Student: How does an antibody grip a largely helical surface where greasy side chains lie among serine, threonine, asparagines and charged groups? The target is a GGDEF domain-containing protein from Clostridium, and the binder is an antibody Fv.

Target sequence: MAIISIDLNDFKIVNDTMGHNVGDELLCDFAKILKLTFEKYGFIGRMGGDEFIVILSGHDVTKVKKIIREFNNNILSFNTINNKKYKISASCGYAIRKKDEIISLKEVYKKADKNMYLNKRELKLASNNKEVISK

Starting design: VH: QVQLVESGAEVKKPGSSVKVSCKASGGTFSNLSLSWVRQAPGQGPEWMGGIFPGLGLTKYAPKFQGRVTITADDFAGTVYMELSSLRSEDTAMYYCAKIDFSREGYWFGVWGKGTTVTVSS VL: QSVLTQPPSVSAAPGQKVTISCSGSSSNIGSYGVSWYQQLPGTAPKLLIYDNNKRPSGIPDRFSGSKSGTSATLGITGLQTGDEADYYCGTRDSSSNNLFVFGGGTKLTVL

Modelled complex:
């Protein structure tokens, strides 16, 4: 059993600079990407405005990594093959509970969420470094 | 693992249209992104456009905007390219190619064998 | 005007090394990953290198790629007569409204 925690990057900025109608369009597109990727493997839940959870059953680390690569590839496909004024970026992290492991679903989610937050920090640091270097 | 097979060669008159198909197999069609790339005799390849069937998205090179239409049939696992208002300069080999991605860019990892379109009067 | 420039031809003897250059600009090679394609006579292009220097499965390590600034290079060592082909570089180009551009190609002759 695995949990993937997902956060939509820069959603507030899109709302603030392009308006809530464009932000709603972005959320709709993101929801389509989530469904395209994860619906065949497990359950998709929305935890808040820009936060999502995916619950996968019967998958090992290798399979979960492959599914996350599919997700990232679908985001890249979307960003390349469209005429939208925005690009979609998401942070994700996962955690796995093995069959013989005694750990609550809440604890698995906490691990996944921590890993998602680390990924969000990494992406933000990479973005800031590019901005400094370009100036 | 993914295989791409284009439809057969076509001979067309100037001013007409051609519709070429590309059947994809060996993968999940909704997750594939495919391009059409053409190559005129003695010249290099030229990207025409791409499609992401799972979300119904298309993008065209500016040179072909207005003349090219790329569509998909999810049931048949097939992508189509239609090029209108044909001219002799459109005589070329037309390839269907799978688009692969990274954070640094994209490339064409799998190609069909191509199909010839000849435009002559 | 931003086009990927390759030498029209290169040649070398069997067993030798050859390099093929691809010159671009900051709007393409300077910003995005470069891929290289081999086209044997009468066949479709085949991917040799992606993301500047990575080989897909099945491509021998005598094929290599590199990038410096706005230029990319395909290297081929231990040349074989079967390497005689056209070679194309390709990458994204933001300045020409094309999502993907190919170089004009380089004919490799193995003498």
């Amino acid at each position: 059993m695995a949990i993937i925690s997902i956060d939509l990057n820069d959603f507030k900025i899109v709302n603030d600079t392009m308006g809530h109608n464009v932000g709603d369009e972005l959320l709709c597109d993101f929801a389509k990407i989530l469904k395209l990727t994860f619906e065949k493997y497990g359950f998709i839940g929305r935890m808040g405005g820009d936060e999502f959870i995916v619950i996968l059953s019967g998958h090992d680390v290798t399979k979960v990594k492959k599914i996350i690569r599919e997700f990232n590839n679908n985001i890249l496909s979307f960003n390349t093959i469209n005429n939208k004024k925005y690009k979609i970026s998401a942070s994700c992290g996962y955690a796995i509970r093995k069959k013989d492991e005694i750990i609550s679903l809440k604890e698995v989610y906490k691990k996944a969420d921590k890993n998602m937050y680390l990924n969000k920090r990494e992406l933000k640091l990479a973005s800031n470094n590019k901005e400094v270097i370009s100036k | 693992q993914v295989q791409l097979v284009e439809s057969g060669a076509e001979v067309k008159k100037p001013g007409s249209s051609v519709k070429v198909s590309c059947k994809a197999s060996g993968g999940t069609f909704s997750n594939l992104s495919l391009s059409w790339v053409r190559q005129a005799p003695g010249q290099g390849p030229e990207w025409m456009g791409g499609i992401f069937p799972g979300l119904g998205l298309t993008k065209y090179a500016p040179k072909f905007q207005g003349r090219v239409t790329i569509t998909a049939d999810d049931f048949a696992g097939t992508v189509y390219m239609e090029l209108s208002s044909l001219r002799s300069e459109d005589t070329a080999m037309y390839y269907c190619a799978k688009i692969d991605f990274s954070r640094e860019g994209y490339w064409f990892g799998v190609w069909g064998k191509g199909t010839t379109v000849t435009v002559s009067s | 005007q931003s086009v990927l420039t390759q030498p029209p031809s290169v040649s070398a003897a069997p067993g030798q090394k050859v390099t093929i250059s691809c010159s671009g600009s900051s709007s393409n090679i300077g910003s995005y990953g470069v891929s290289w394609y081999q086209q044997l006579p009468g066949t479709a292009p085949k991917l040799l290198i992606y993301d500047n220097n990575k080989r897909p499965s099945g491509i021998p390590d005598r094929f290599s790629g590199s990038k410096s600034g706005t230029s990319a290079t395909l290297g081929i060592t231990g040349l074989q007569t079967g390497d005689e082909a056209d070679y194309y570089c390709g990458t994204r180009d933001s300045s020409s409204n094309n999502l993907f551009v190919f170089g004009g190609g380089t004919k490799l002759t193995v003498l």

Tutor: It has to cover the nonpolar atoms while leaving polar groups with partners. Every structure and binding effect here comes from computation, with nothing measured. Numbering runs sequentially along each chain, not by an antibody scheme. Binder residues are called heavy or light, and each variant is made from, and compared with, the best design so far.

Student: Is binding preserved with S to I at heavy position 33 and G to S at heavy position 54?

Tutor: No, it's predicted to be greatly reduced. Heavy S33 hydrogen-bonds to target S77, and heavy G54 grazes target L36. Isoleucine cannot make that bond, and serine may restrict the loop, but the variant has no reliable modelled placement, and neither replacement can be blamed alone.

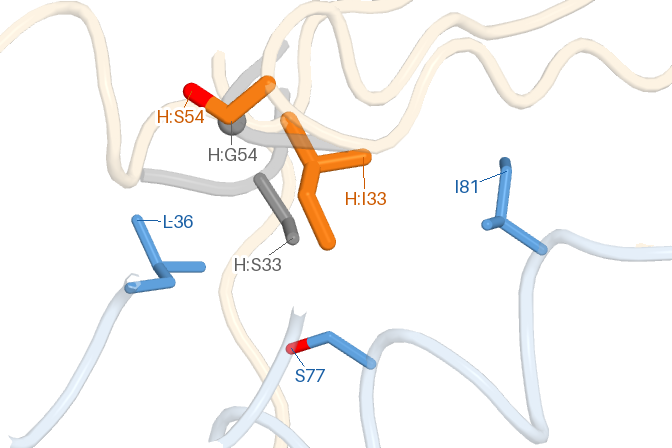
Heavy S33 to I and G54 to S near target L36, S77 and I81, with old side chains gray, new ones orange and target residues blue. Each close-up shows one of several predicted models, with close polar atoms joined by dashes; only those that persist from model to model count as bonds in the text.

Student: Does Y to P at heavy position 106 improve binding?

Tutor: Yes, predicted binding improves, and the replacement is kept. Tyrosine rests against target T80, whereas proline makes no lasting target contact. However, light L99 now meets T80, and heavy F101 reaches target I81. Removing the ring or stiffening the loop may let these neighbors settle closer.

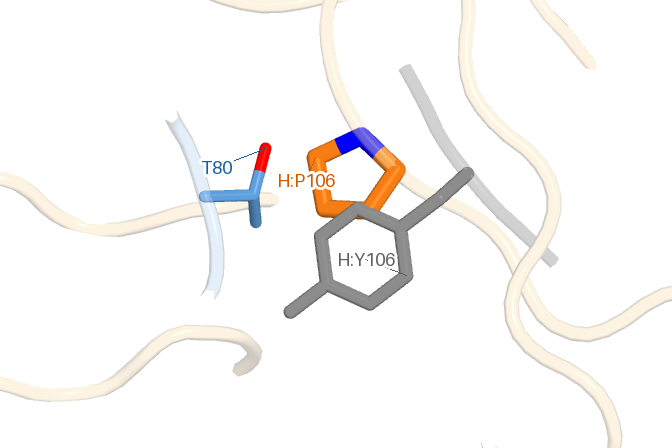
Heavy Y106 to P, with target T80.

Student: Is binding lower or higher after L to V at heavy position 57?

Tutor: Lower, by prediction, so leucine stays. Both side chains lie against target F78, I81 and N82, and heavy L55 even gains contact with target I33. The contacts don't explain the decline.

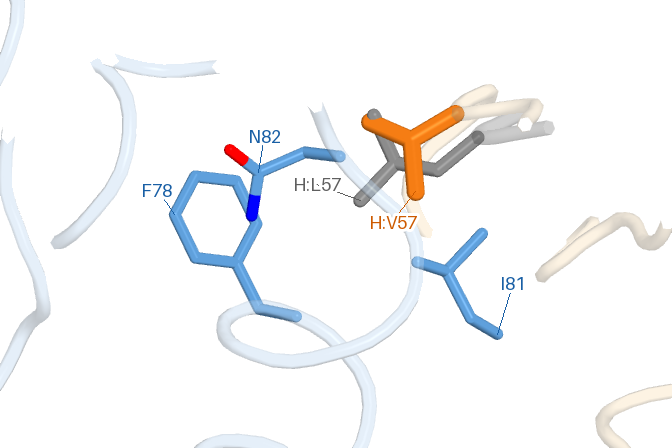
Heavy L57 to V, with target F78, I81 and N82.

Student: Is pairing S to R at heavy position 33 with R to E at heavy position 103 harmful or helpful?

Tutor: Very helpful, the predictions suggest, and both are carried forward. Where serine bonds only to target S77, heavy R33 hydrogen-bonds to target N74, S77 and the N73 backbone, and leans on S77 and I81. Heavy L55 also picks up target I33. Heavy 103 only skims the target with either residue. Arginine's reach and multiple donors plausibly suit this polar stretch of helix, though the pairing leaves each replacement's share unknown.

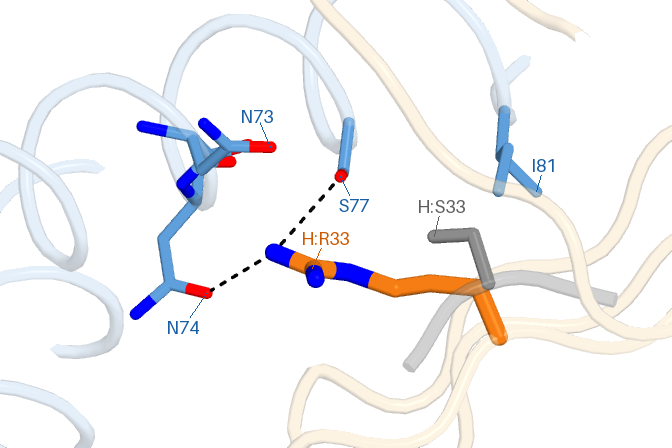
Heavy S33 to R, with target N73, N74, S77 and I81.

Student: Does L to A at heavy position 55 give the target a stronger partner?

Tutor: No, a much weaker one is predicted. Leucine covers target K32, I33, L36 and F78, while alanine merely brushes K32. Heavy L57 gains target N82, but that apparently cannot make up for uncovering a largely nonpolar patch.

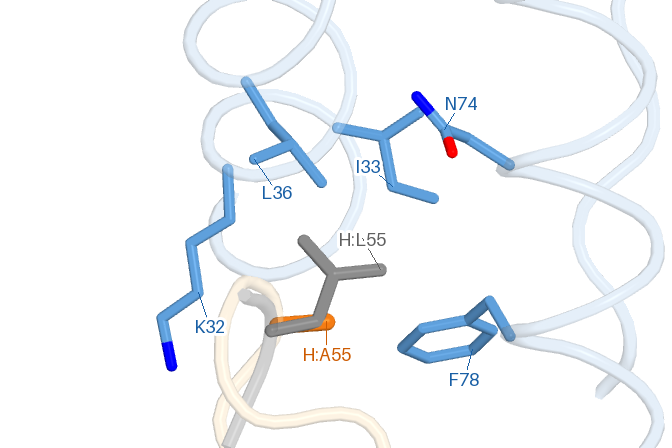
Heavy L55 to A, with target K32, I33, L36 and F78.

Student: Up, down, or flat: binding after L to H at heavy position 55?

Tutor: Far down, as computed. Histidine retains target K32, I33 and F78 and adds contact with target D29, including a backbone hydrogen bond, but loses L36. A flat, polar ring probably fits this patch less well than leucine's branched hydrocarbon.

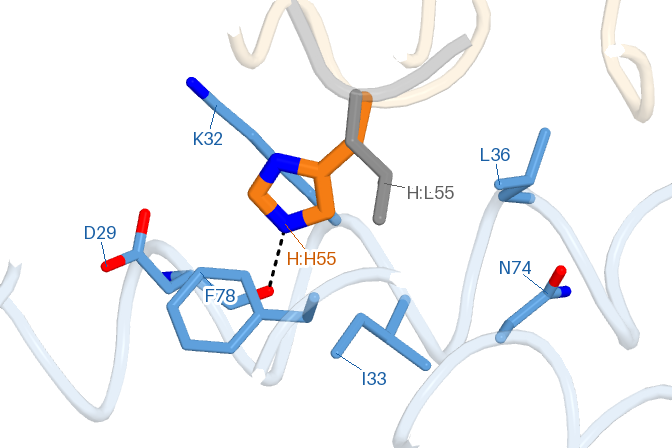
Heavy L55 to H, with target D29, K32, I33, L36 and F78.

Student: Is binding preserved with F to Y at heavy position 52?

Tutor: No, predicted binding is reduced. Either ring sits against target L36, S77 and I81, and tyrosine turns the contact with target N74 into a hydrogen bond. Stripping water from the hydroxyl may cost more than that bond returns.

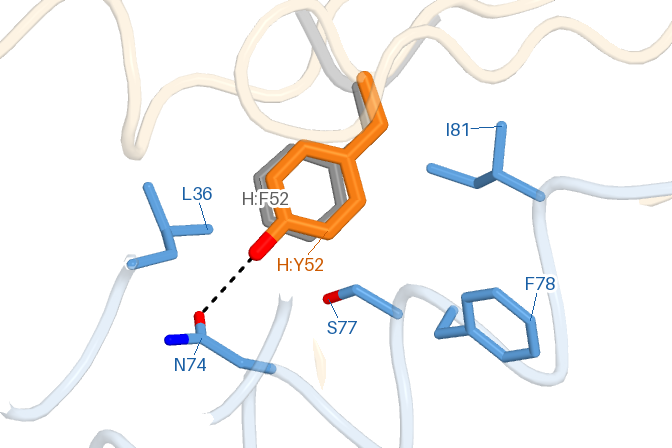
Heavy F52 to Y, with target L36, N74, S77 and I81.

Student: Compared with the best design so far, does T to Y at heavy position 58 improve binding?

Tutor: No, modelled binding is on a par, so threonine stays. Both residues hardly reach target I81, N82 and N83, and the larger ring seems to find nothing more to hold.

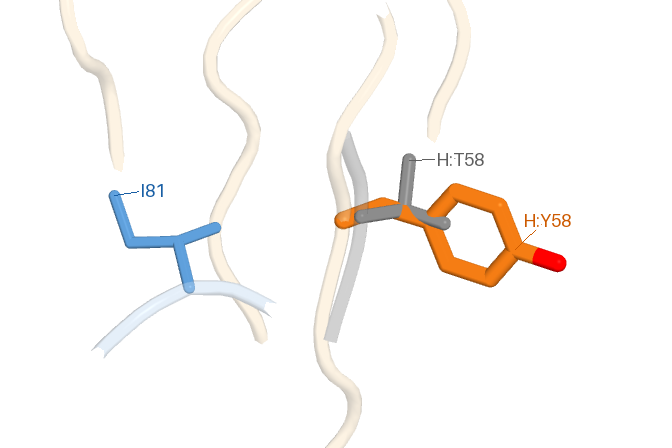
Heavy T58 to Y, with target I81.

Student: Is binding lower or higher after G to E at heavy position 50?

Tutor: Much lower, in the prediction. Glycine sits just within reach of target I81, and the glutamate variant yields no dependable bound arrangement. My inference is that there is little room for bulk or charge beside that nonpolar residue.

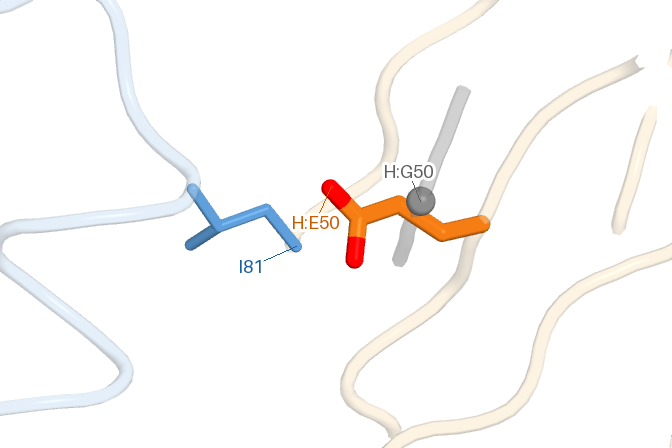
Heavy G50 to E, with target I81.

Student: Is L to K at light position 99 harmful or helpful?

Tutor: Very harmful to predicted binding. Leucine presses against target T80, while lysine keeps no stable contact. Its charged tip probably prefers water to covering threonine's methyl group.

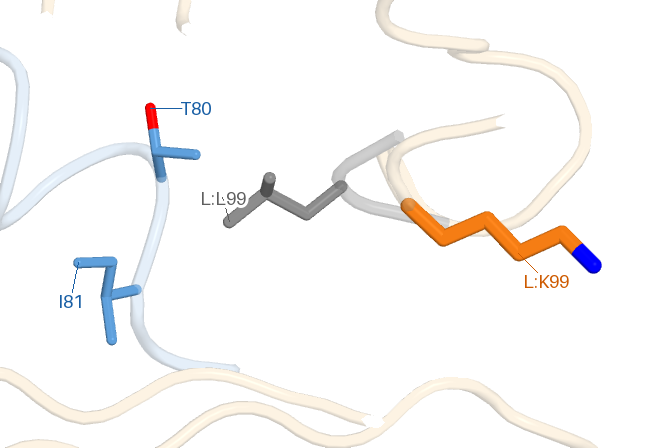
Light L99 to K, with target T80 and I81.

Student: Does F to T at heavy position 101 make a stronger partner?

Tutor: No, an equivalent one is expected, and phenylalanine stays. Its ring lies over target S77, T80 and I81. Threonine instead hydrogen-bonds to target N73 and S77, with its backbone also bonding to N73. Meanwhile heavy I99 meets I81 and heavy P106 meets T80, so polar bonds and neighboring residues seem to compensate for the ring.

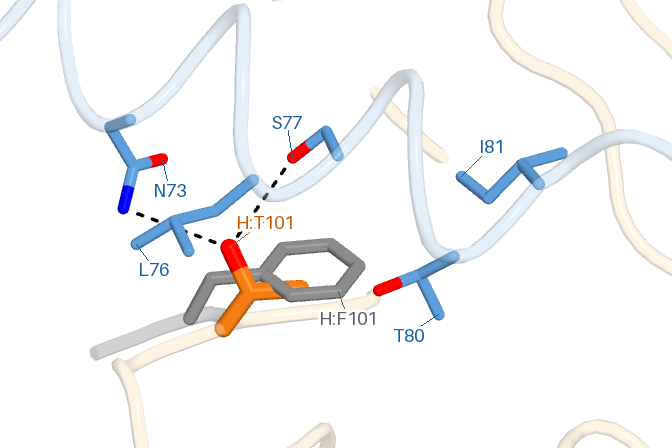
Heavy F101 to T, with target N73, S77, T80 and I81.

Student: Up, down, or flat: binding after L to V at heavy position 57, now in the design carrying heavy R33 and E103?

Tutor: Up, by prediction, and valine is kept. Here leucine contacts only target F78 and I81, while valine holds both and adds N82. The same replacement fares worse in the earlier design, where leucine already reaches N82, so its value appears to depend on how the surrounding interface sits.

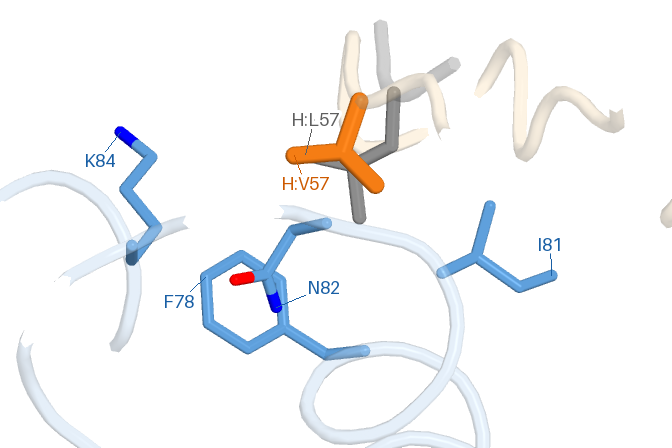
Heavy L57 to V, with target F78, I81, N82 and K84.

Student: Is binding preserved with F to Y at heavy position 101?

Tutor: No, computed binding is reduced. Both rings cover target L76, S77, T80 and I81. Tyrosine adds a hydrogen bond to T80, but target N73 loses its bond from the heavy 101 backbone and a bond from heavy R33. Accommodating the hydroxyl may disturb that network.

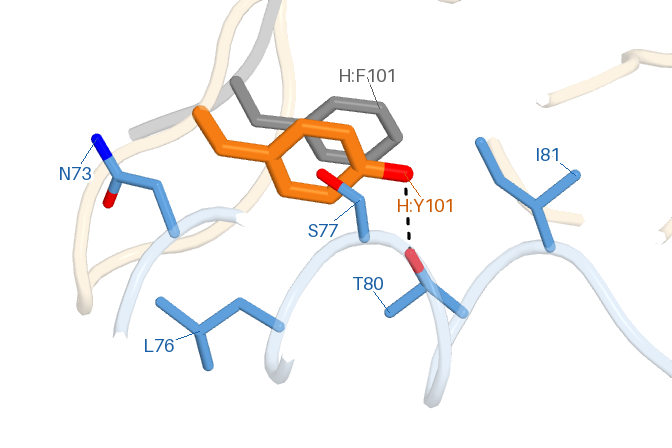
Heavy F101 to Y, with target N73, L76, S77, T80 and I81.

Student: Does binding improve with N to M at heavy position 31 together with F to Y at heavy position 101?

Tutor: No, it's predicted to decline. Heavy N31 only grazes target L36, K40 and E70, whereas methionine settles against L36 and E70. Tyrosine again gains the bond to target T80, with the same losses at target N73. Since tyrosine alone also fares worse, it is the likelier cause, and methionine doesn't rescue it.

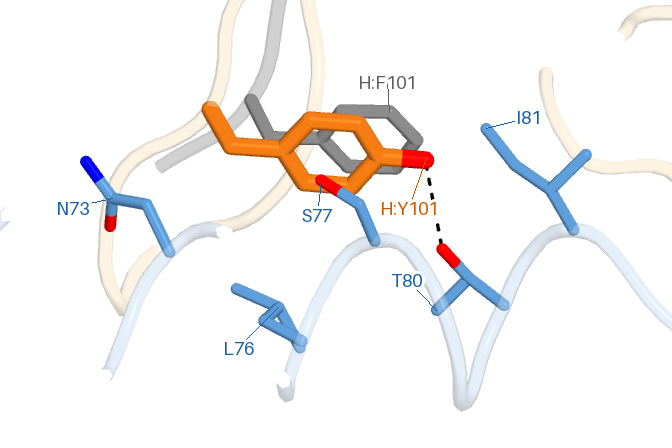
Heavy F101 to Y, with target N73, L76, S77, T80 and I81.

Student: Is binding lower or higher after N to Q at heavy position 31?

Tutor: Neither; the prediction is essentially the same, so asparagine stays. The longer amide turns a glancing touch on target L36 into firm contact and a hydrogen bond to its backbone. At the interface's edge, that bond may simply replace one to water.

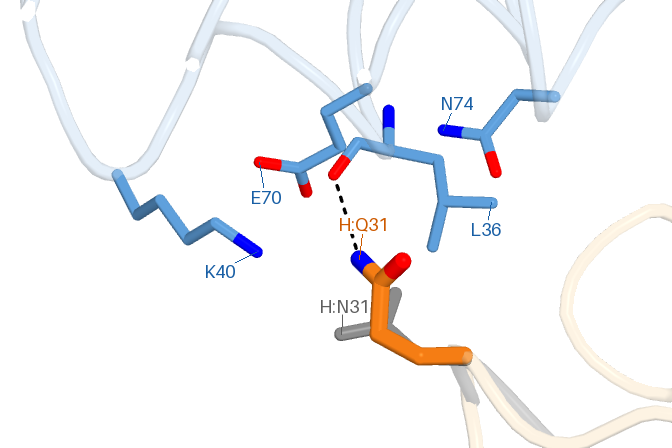
Heavy N31 to Q, with target L36, K40 and E70.

Student: Is N to K at heavy position 31 plus R to K at heavy position 33 harmful or helpful?

Tutor: Neither, going by the predictions, and the pair isn't kept. Unlike asparagine, heavy K31 lies firmly against target L36 and forms a salt bridge with target E70, although it approaches the like charge of target K40. Heavy K33 still leans on target S77 and I81 but lacks arginine's hydrogen bonds. Gains and losses may cancel, or both may be small.

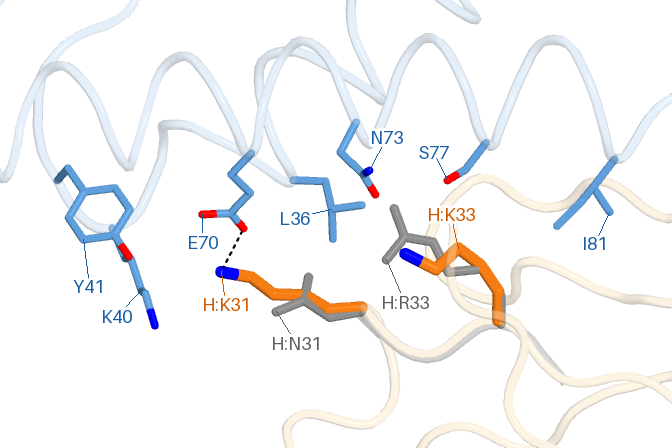
Heavy N31 to K and R33 to K, with target L36, K40, E70, N73, S77 and I81.

Student: Which design is best overall?

Tutor: The one with S to R at heavy position 33, L to V at heavy 57, R to E at heavy 103 and Y to P at heavy 106. It is predicted to bind far better than the start, with a confidently modelled interface.

Final design: VH: QVQLVESGAEVKKPGSSVKVSCKASGGTFSNLRLSWVRQAPGQGPEWMGGIFPGLGVTKYAPKFQGRVTITADDFAGTVYMELSSLRSEDTAMYYCAKIDFSEEGPWFGVWGKGTTVTVSS VL: QSVLTQPPSVSAAPGQKVTISCSGSSSNIGSYGVSWYQQLPGTAPKLLIYDNNKRPSGIPDRFSGSKSGTSATLGITGLQTGDEADYYCGTRDSSSNNLFVFGGGTKLTVL

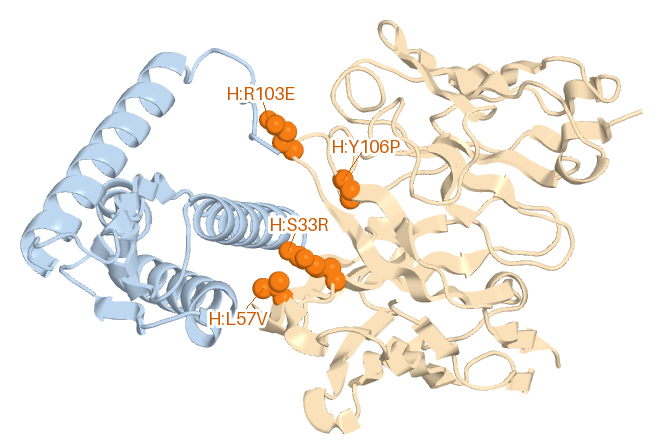
The whole final complex, with the target pale blue, the binder pale orange and side chains that differ from the start as orange spheres.

Student: So what does this target want from a binder?

Tutor: The predictions favor nonpolar cover around a cluster of hydrogen bonds. Heavy L55 covers target K32, I33, L36 and F78, heavy F52 spans target L36 and I81, and light L99 covers target T80. Heavy 57 suits a branched hydrocarbon against target F78, I81 and N82, with the choice of valine or leucine depending on its surroundings. Heavy K59 also rests on I81 and bonds to target N83, though no variant probes it.

For target N73, N74 and S77, they favor a long donor such as heavy R33, bearing in mind that it arrives together with heavy E103. Heavy 101 can use either phenylalanine's ring or threonine's hydrogen bonds, and proline at heavy 106 seems to help through its neighbors. Heavy 31 and 58 show no gain from the replacements tried.

They disfavor a small or polar residue at heavy 55, lysine at light 99, glutamate at heavy 50, heavy I33 paired with S54, and tyrosine at heavy 52 or 101. On this surface, they favor keeping a well-fitted nonpolar side chain over trading it for an extra hydrogen bond.